A helical minibinder against zebrafish pleckstrin homology domain-containing family J member 1

The starting design was a 66-residue, three-helix minibinder set against pleckstrin homology domain-containing family J member 1 from Danio rerio. All structures and outcomes described here were computed, not measured.

Target sequence: MRFNEKELVFLSRQPTQRAAELGMRGPKKGDVVKKRFVKLIVNFLFYFRTDEDEPIGALLLEQCRVEREDLQVFSIVFLDEAERKYLFECDSQEQCAEWIDAIIKASYEFMRKNLVYYRTEIHRLTGKDPLEQYGISDETRFQVNSALPPLPPPPPPT

Starting design: NKEKIKRLLRKFGQFLFNIMVFEYKKGLRKSPPGILFKKAMKKYPGRNIEELKEIFVDELIDEFMQ

The binder's first helix supplied most of the interface. Its L8, F12, F15, L16 and I19 lay along a largely hydrophobic target surface that included M111, L115, Y118 and I122. Farther along, binder F22 sat by target L60 and Y108, and binder K25 by target E7 and F44. The second and third helices met the target loop that carries Y134 and R141.

The first mutant was L8Y, at a first-helix leucine that touched target Y118 and I122. Its predicted affinity came out ahead of the starting design's. The tyrosine kept those neighbours and reached target E121 and L125, probably covering more of the helical surface. L8Y became the parent sequence, the best design so far and the base for further mutations.

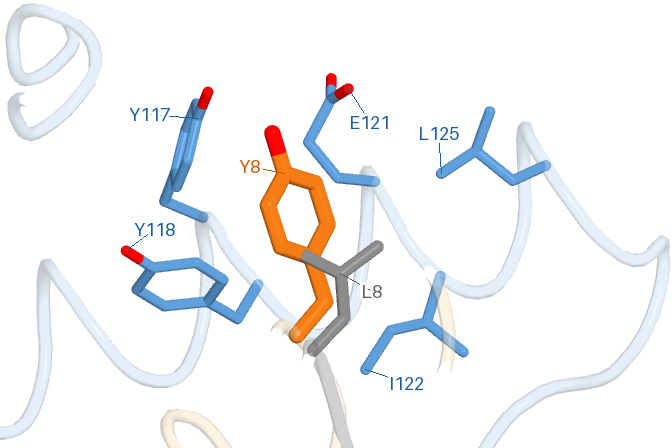
Binder L8Y is shown with the old side chain gray, the new one orange, and target residues including Y118, E121, I122 and L125 blue. The close-ups each come from a single predicted structure, whose polar contacts are dashed; a bond that most other predictions lack is treated as absent in the text.

F15W enlarged a binder ring that lay against target F110, M111, N114, L115 and Y118. The modelled interaction became weaker. Tryptophan found no new partners, while binder N18 and V21 lost target V42, suggesting that the extra bulk displaced the helix.

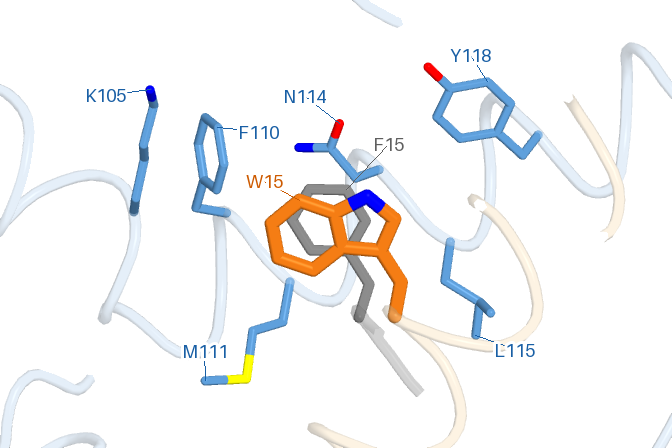
Binder F15W is shown among target F110, M111, N114, L115 and Y118.

P33D replaced a second-helix proline resting on target R141 and F142. Predicted binding suffered. The aspartate formed a salt bridge with R141 but gave up F142, and binder E23 lost its own bridge to that arginine. A nonpolar contact had apparently been spent merely to exchange one ion pair for another.

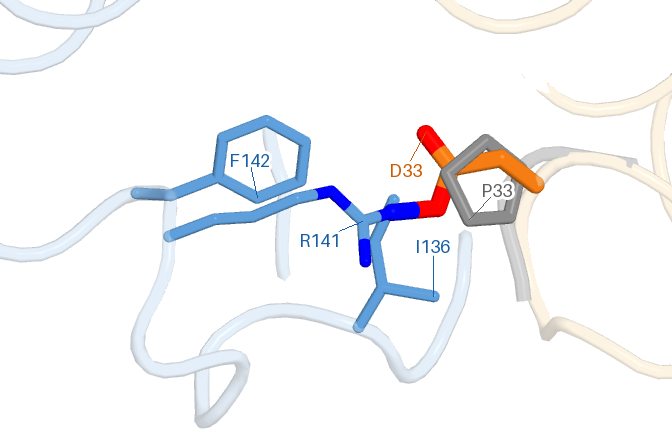
Binder P33D is shown beside target I136, R141 and F142.

F12V/P33E changed the same proline together with binder F12, which nestled among target L115, Y118, R119, I122, P130 and L131. The mutant was predicted to bind about as tightly as the parent sequence, which was retained. Valine no longer reached R119 or P130, while glutamate paired with target R112 and R141. A loss and a gain may have cancelled, though neither mutation was tried alone.

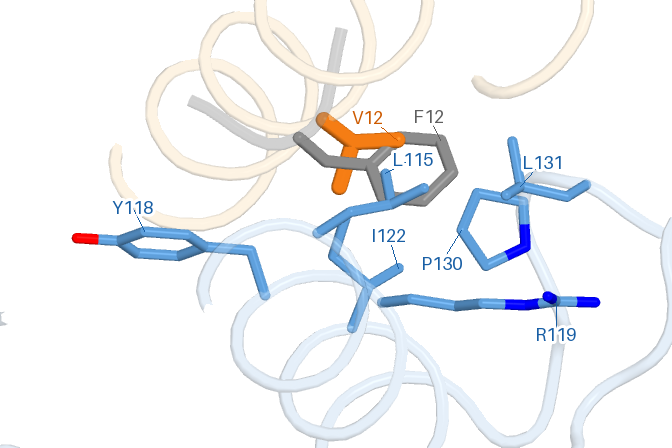
Binder F12V is shown among target L115, Y118, R119, I122, P130 and L131.

Y8L/F64E removed the tyrosine spanning target Y118 to L125 and a third-helix phenylalanine that touched target I122, T126, K128 and P130. In the predictions, this binder probably underperformed the parent sequence. Leucine lost L125, and glutamate kept only P130 while adding a hydrogen bond to target Q133. Undoing L8Y could itself explain a decline, so the cost of F64E remained uncertain.

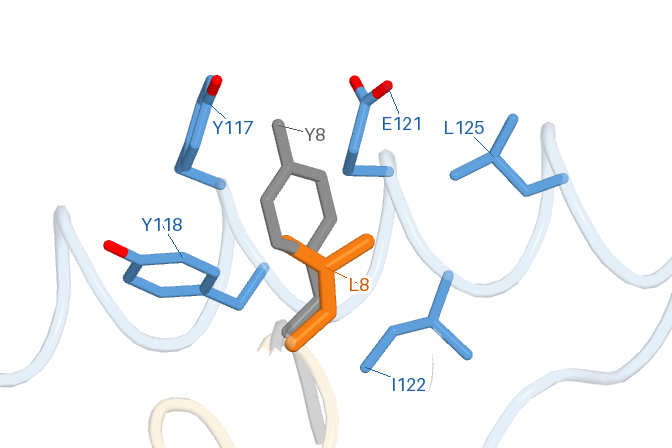
Binder Y8L is shown beside target Y118, E121, I122 and L125.

I35K put a charge at a second-helix position with no persistent target contact. Its computed affinity fell behind that of the parent sequence. The lysine also found no steady partner, while binder K25 lost its salt bridge to target E7. The contacts offered no direct explanation, although a disturbance of the binder's own packing was possible.

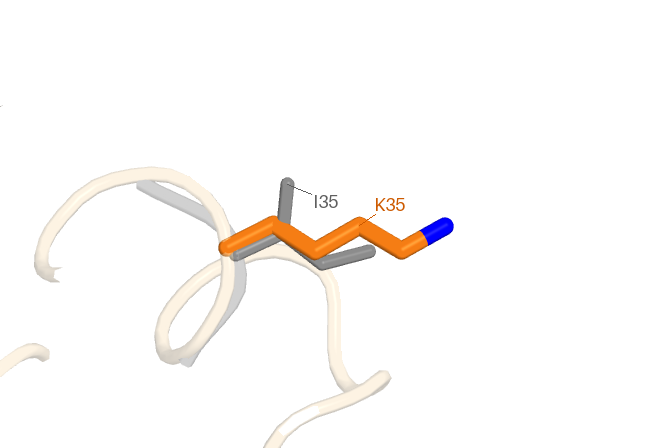
Binder I35K is shown with no target residue near enough to be drawn.

F12P/R29W altered the binder phenylalanine lodged between the target's helix and its P130 and L131, along with a loop arginine that grazed target E7. The predicted interaction became far weaker. Proline retained only target Y118, and tryptophan just brushed target N4. Proline lacks the amide hydrogen that a helix uses and would leave the ring's space unfilled, making it the likelier cause, though it was not tested separately.

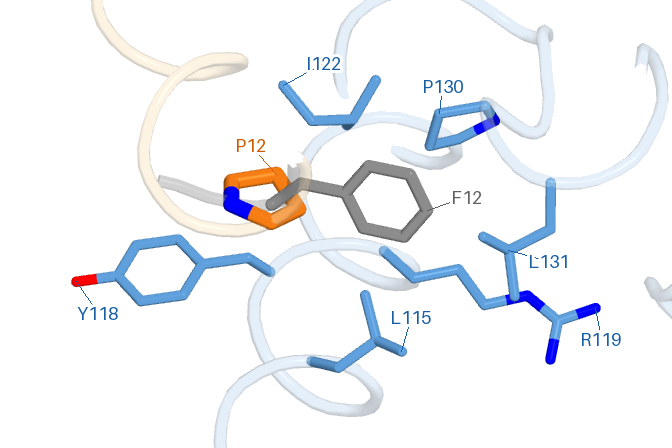
Binder F12P is shown with target L115, Y118, I122, P130 and L131.

F22L/Y24K replaced a binder ring touching target N43, F44, L60, E62 and Y108, and a tyrosine in marginal contact with target E7. Computed binding declined. Leucine lost F44 and E62. The new lysine touched target F3 and paired with E7, but binder K25 lost its bridge to that glutamate. Either the reduced packing or the rearranged charges could have been responsible.

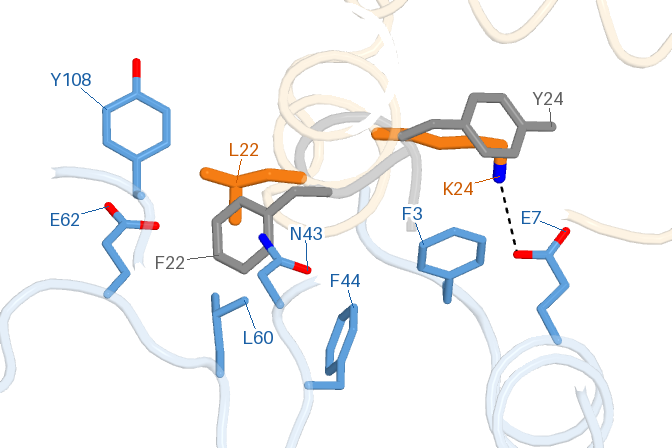
Binder F22L/Y24K is shown with target F3, E7, N43, F44, L60, E62 and Y108.

Y8L/F22H exchanged the tyrosine lying along the target helix and the phenylalanine beside target F44 and Y108. The mutant was predicted to bind slightly more tightly and became the parent sequence. Leucine gave up target E121 and L125, while histidine lost F44, kept the other neighbours and hydrogen-bonded to target N43. Since leucine had been the less favored residue at binder position 8, the polar ring plausibly supplied the gain.

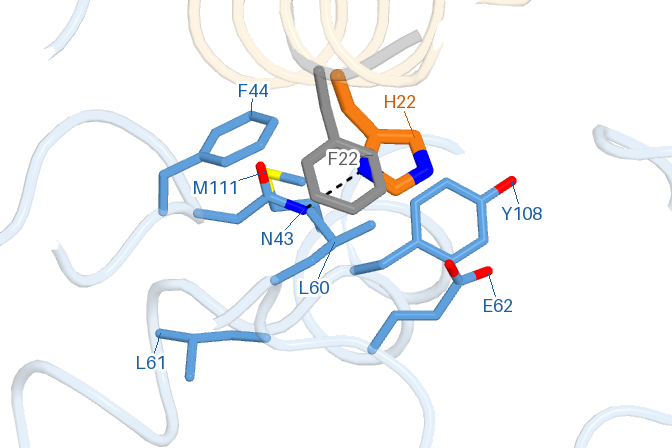
Binder F22H is shown among target N43, F44, L60, E62 and Y108.

F12Y/N18V added a hydroxyl to the binder ring between target L115 and P130, and replaced an asparagine touching target V42 and M111. The modelled binder underperformed the parent sequence. Tyrosine hydrogen-bonded to the backbone of P130 but lost target Y118 and R119, while valine added target N43. The hydroxyl may have drawn the ring out of position, or the branched valine may have strained the helix.

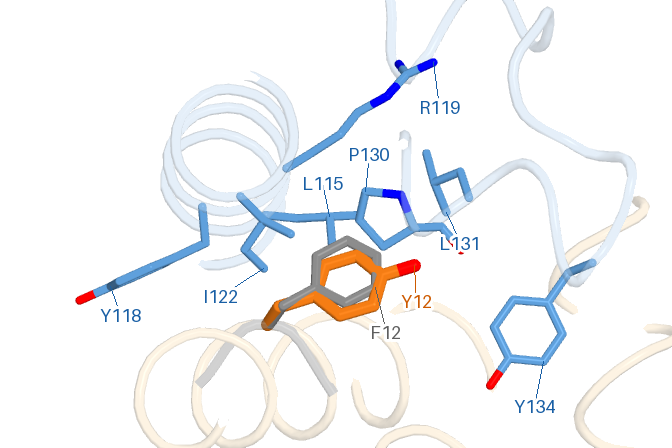
Binder F12Y is shown with target L115, Y118, R119, I122, P130 and L131.

Q14N/N48S shortened a binder glutamine without a lasting target partner and a loop asparagine that touched target P15. Predicted affinity came out even, and neither mutation was kept. Binder N14 remained out of contact and S48 only skimmed target Q14, consistent with both positions being peripheral.

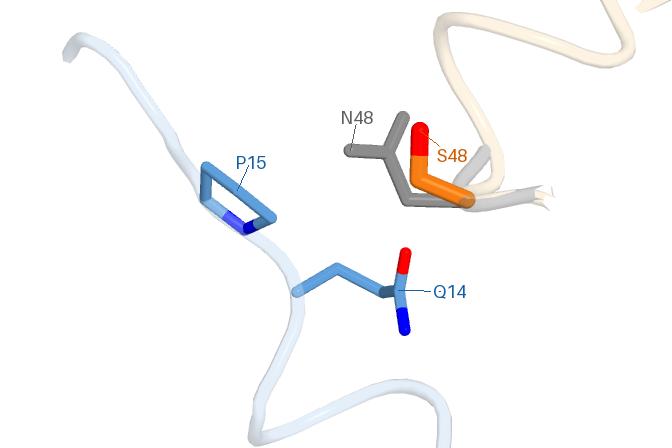
Binder N48S is shown beside target Q14 and P15.

H22F/K25F replaced the histidine bonded to target N43 and a lysine that paired with target E7 while lying against L11 and F44. The computed interaction became stronger, and this mutant became the parent sequence. Binder F22 lost the hydrogen bond and regained F44, while F25 settled against target E7, F10, L11 and F44. That largely nonpolar patch seemed to suit a ring better than a flexible, charged side chain, even at the price of a salt bridge.

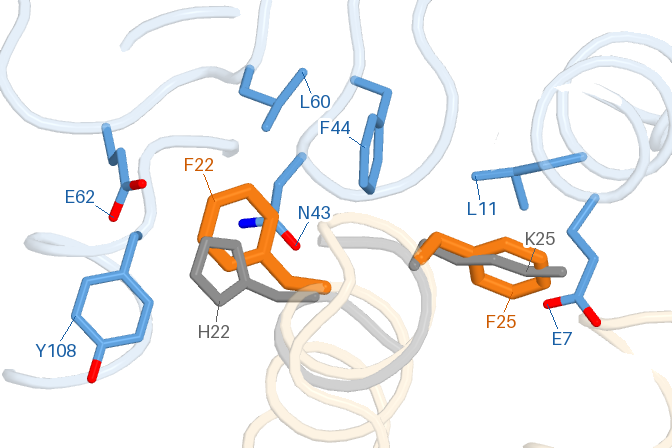
Binder H22F/K25F is shown with target E7, L11, N43, F44, L60 and Y108.

L36M changed a second-helix leucine that leaned on target Y134. Predicted binding was essentially unaffected, and leucine was retained. Methionine met the same tyrosine, suggesting that either nonpolar side chain could serve.

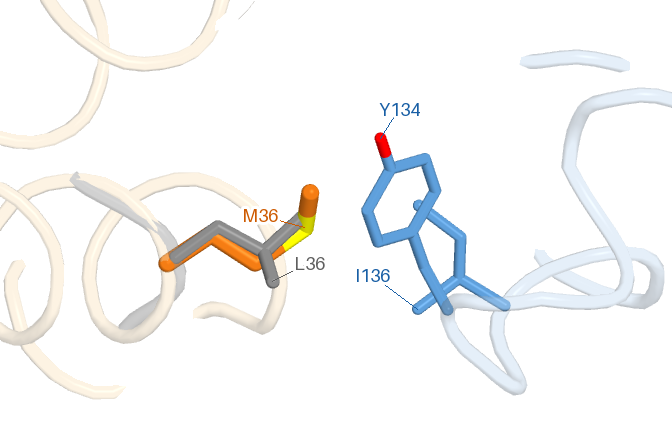
Binder L36M is shown beside target Y134 and I136.

I49L altered a third-helix residue that touched target Q14 and made a backbone hydrogen bond with it. The mutant was expected to bind on a par with the parent sequence and was not carried forward. Both interactions persisted, presumably because neither depended much on side-chain branching.

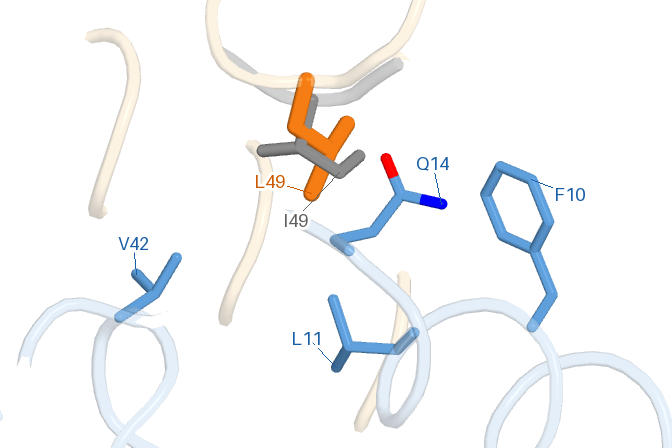
Binder I49L is shown with target F10, L11, Q14 and V42.

F22I/F25H changed the two binder rings that shared target F44, the first also touching L60, E62 and Y108 and the second F10 and L11. In the predictions, the binder roughly matched the parent sequence, which stayed in place. Isoleucine lay against target V42, N43 and Y108, and histidine against target E7, L8, L11 and F44. Histidine may have preserved the useful flat surface at position 25, and in this pairing position 22 did not appear to need a ring.

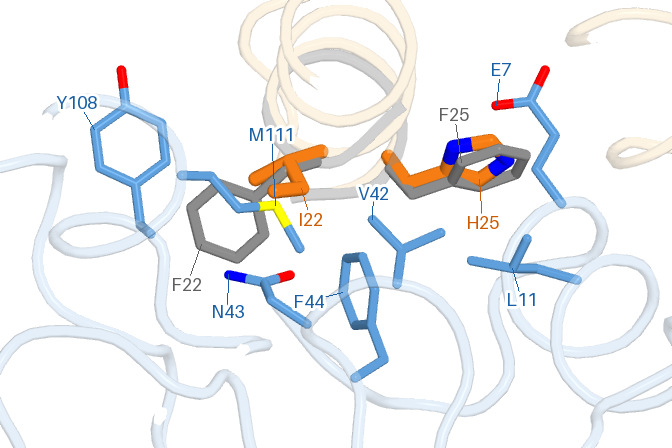
Binder F22I/F25H is shown with target E7, L11, V42, N43, F44 and Y108.

The best design overall was the one produced by H22F/K25F: NKEKIKRLLRKFGQFLFNIMVFEYFKGLRKSPPGILFKKAMKKYPGRNIEELKEIFVDELIDEFMQ

Because binder positions 8 and 22 had returned to their original residues, it differed from the start only by K25F. Its interface was modelled with confidence and its predicted binding was far better than the starting design's, a comparison that isolated the benefit of that mutation.

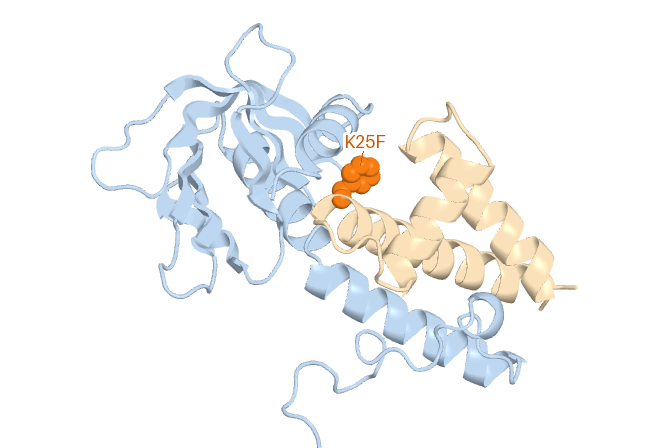
The final complex is shown with the target pale blue, the binder pale orange and the K25F side chain as orange spheres.

Taken together, the predictions favored a binder with a long hydrophobic helical face, in which F12, F15, L16 and I19 covered the target surface around M111, L115 and Y118, and a ring at position 25 extended the packing to target L11 and F44. Phenylalanine was preferred to tryptophan at binder position 15. No mutant that replaced binder F12 improved, although each carried a second mutation. Binder position 22 was more permissive, accepting phenylalanine, histidine or, alongside H25, isoleucine. Tyrosine helped at binder position 8 but was never combined with F25, and similar nonpolar residues were interchangeable at 36 and 49. The predictions argued against lysine at binder position 35, against trading the packing of P33 for an aspartate salt bridge, and most likely against proline within the main binding helix.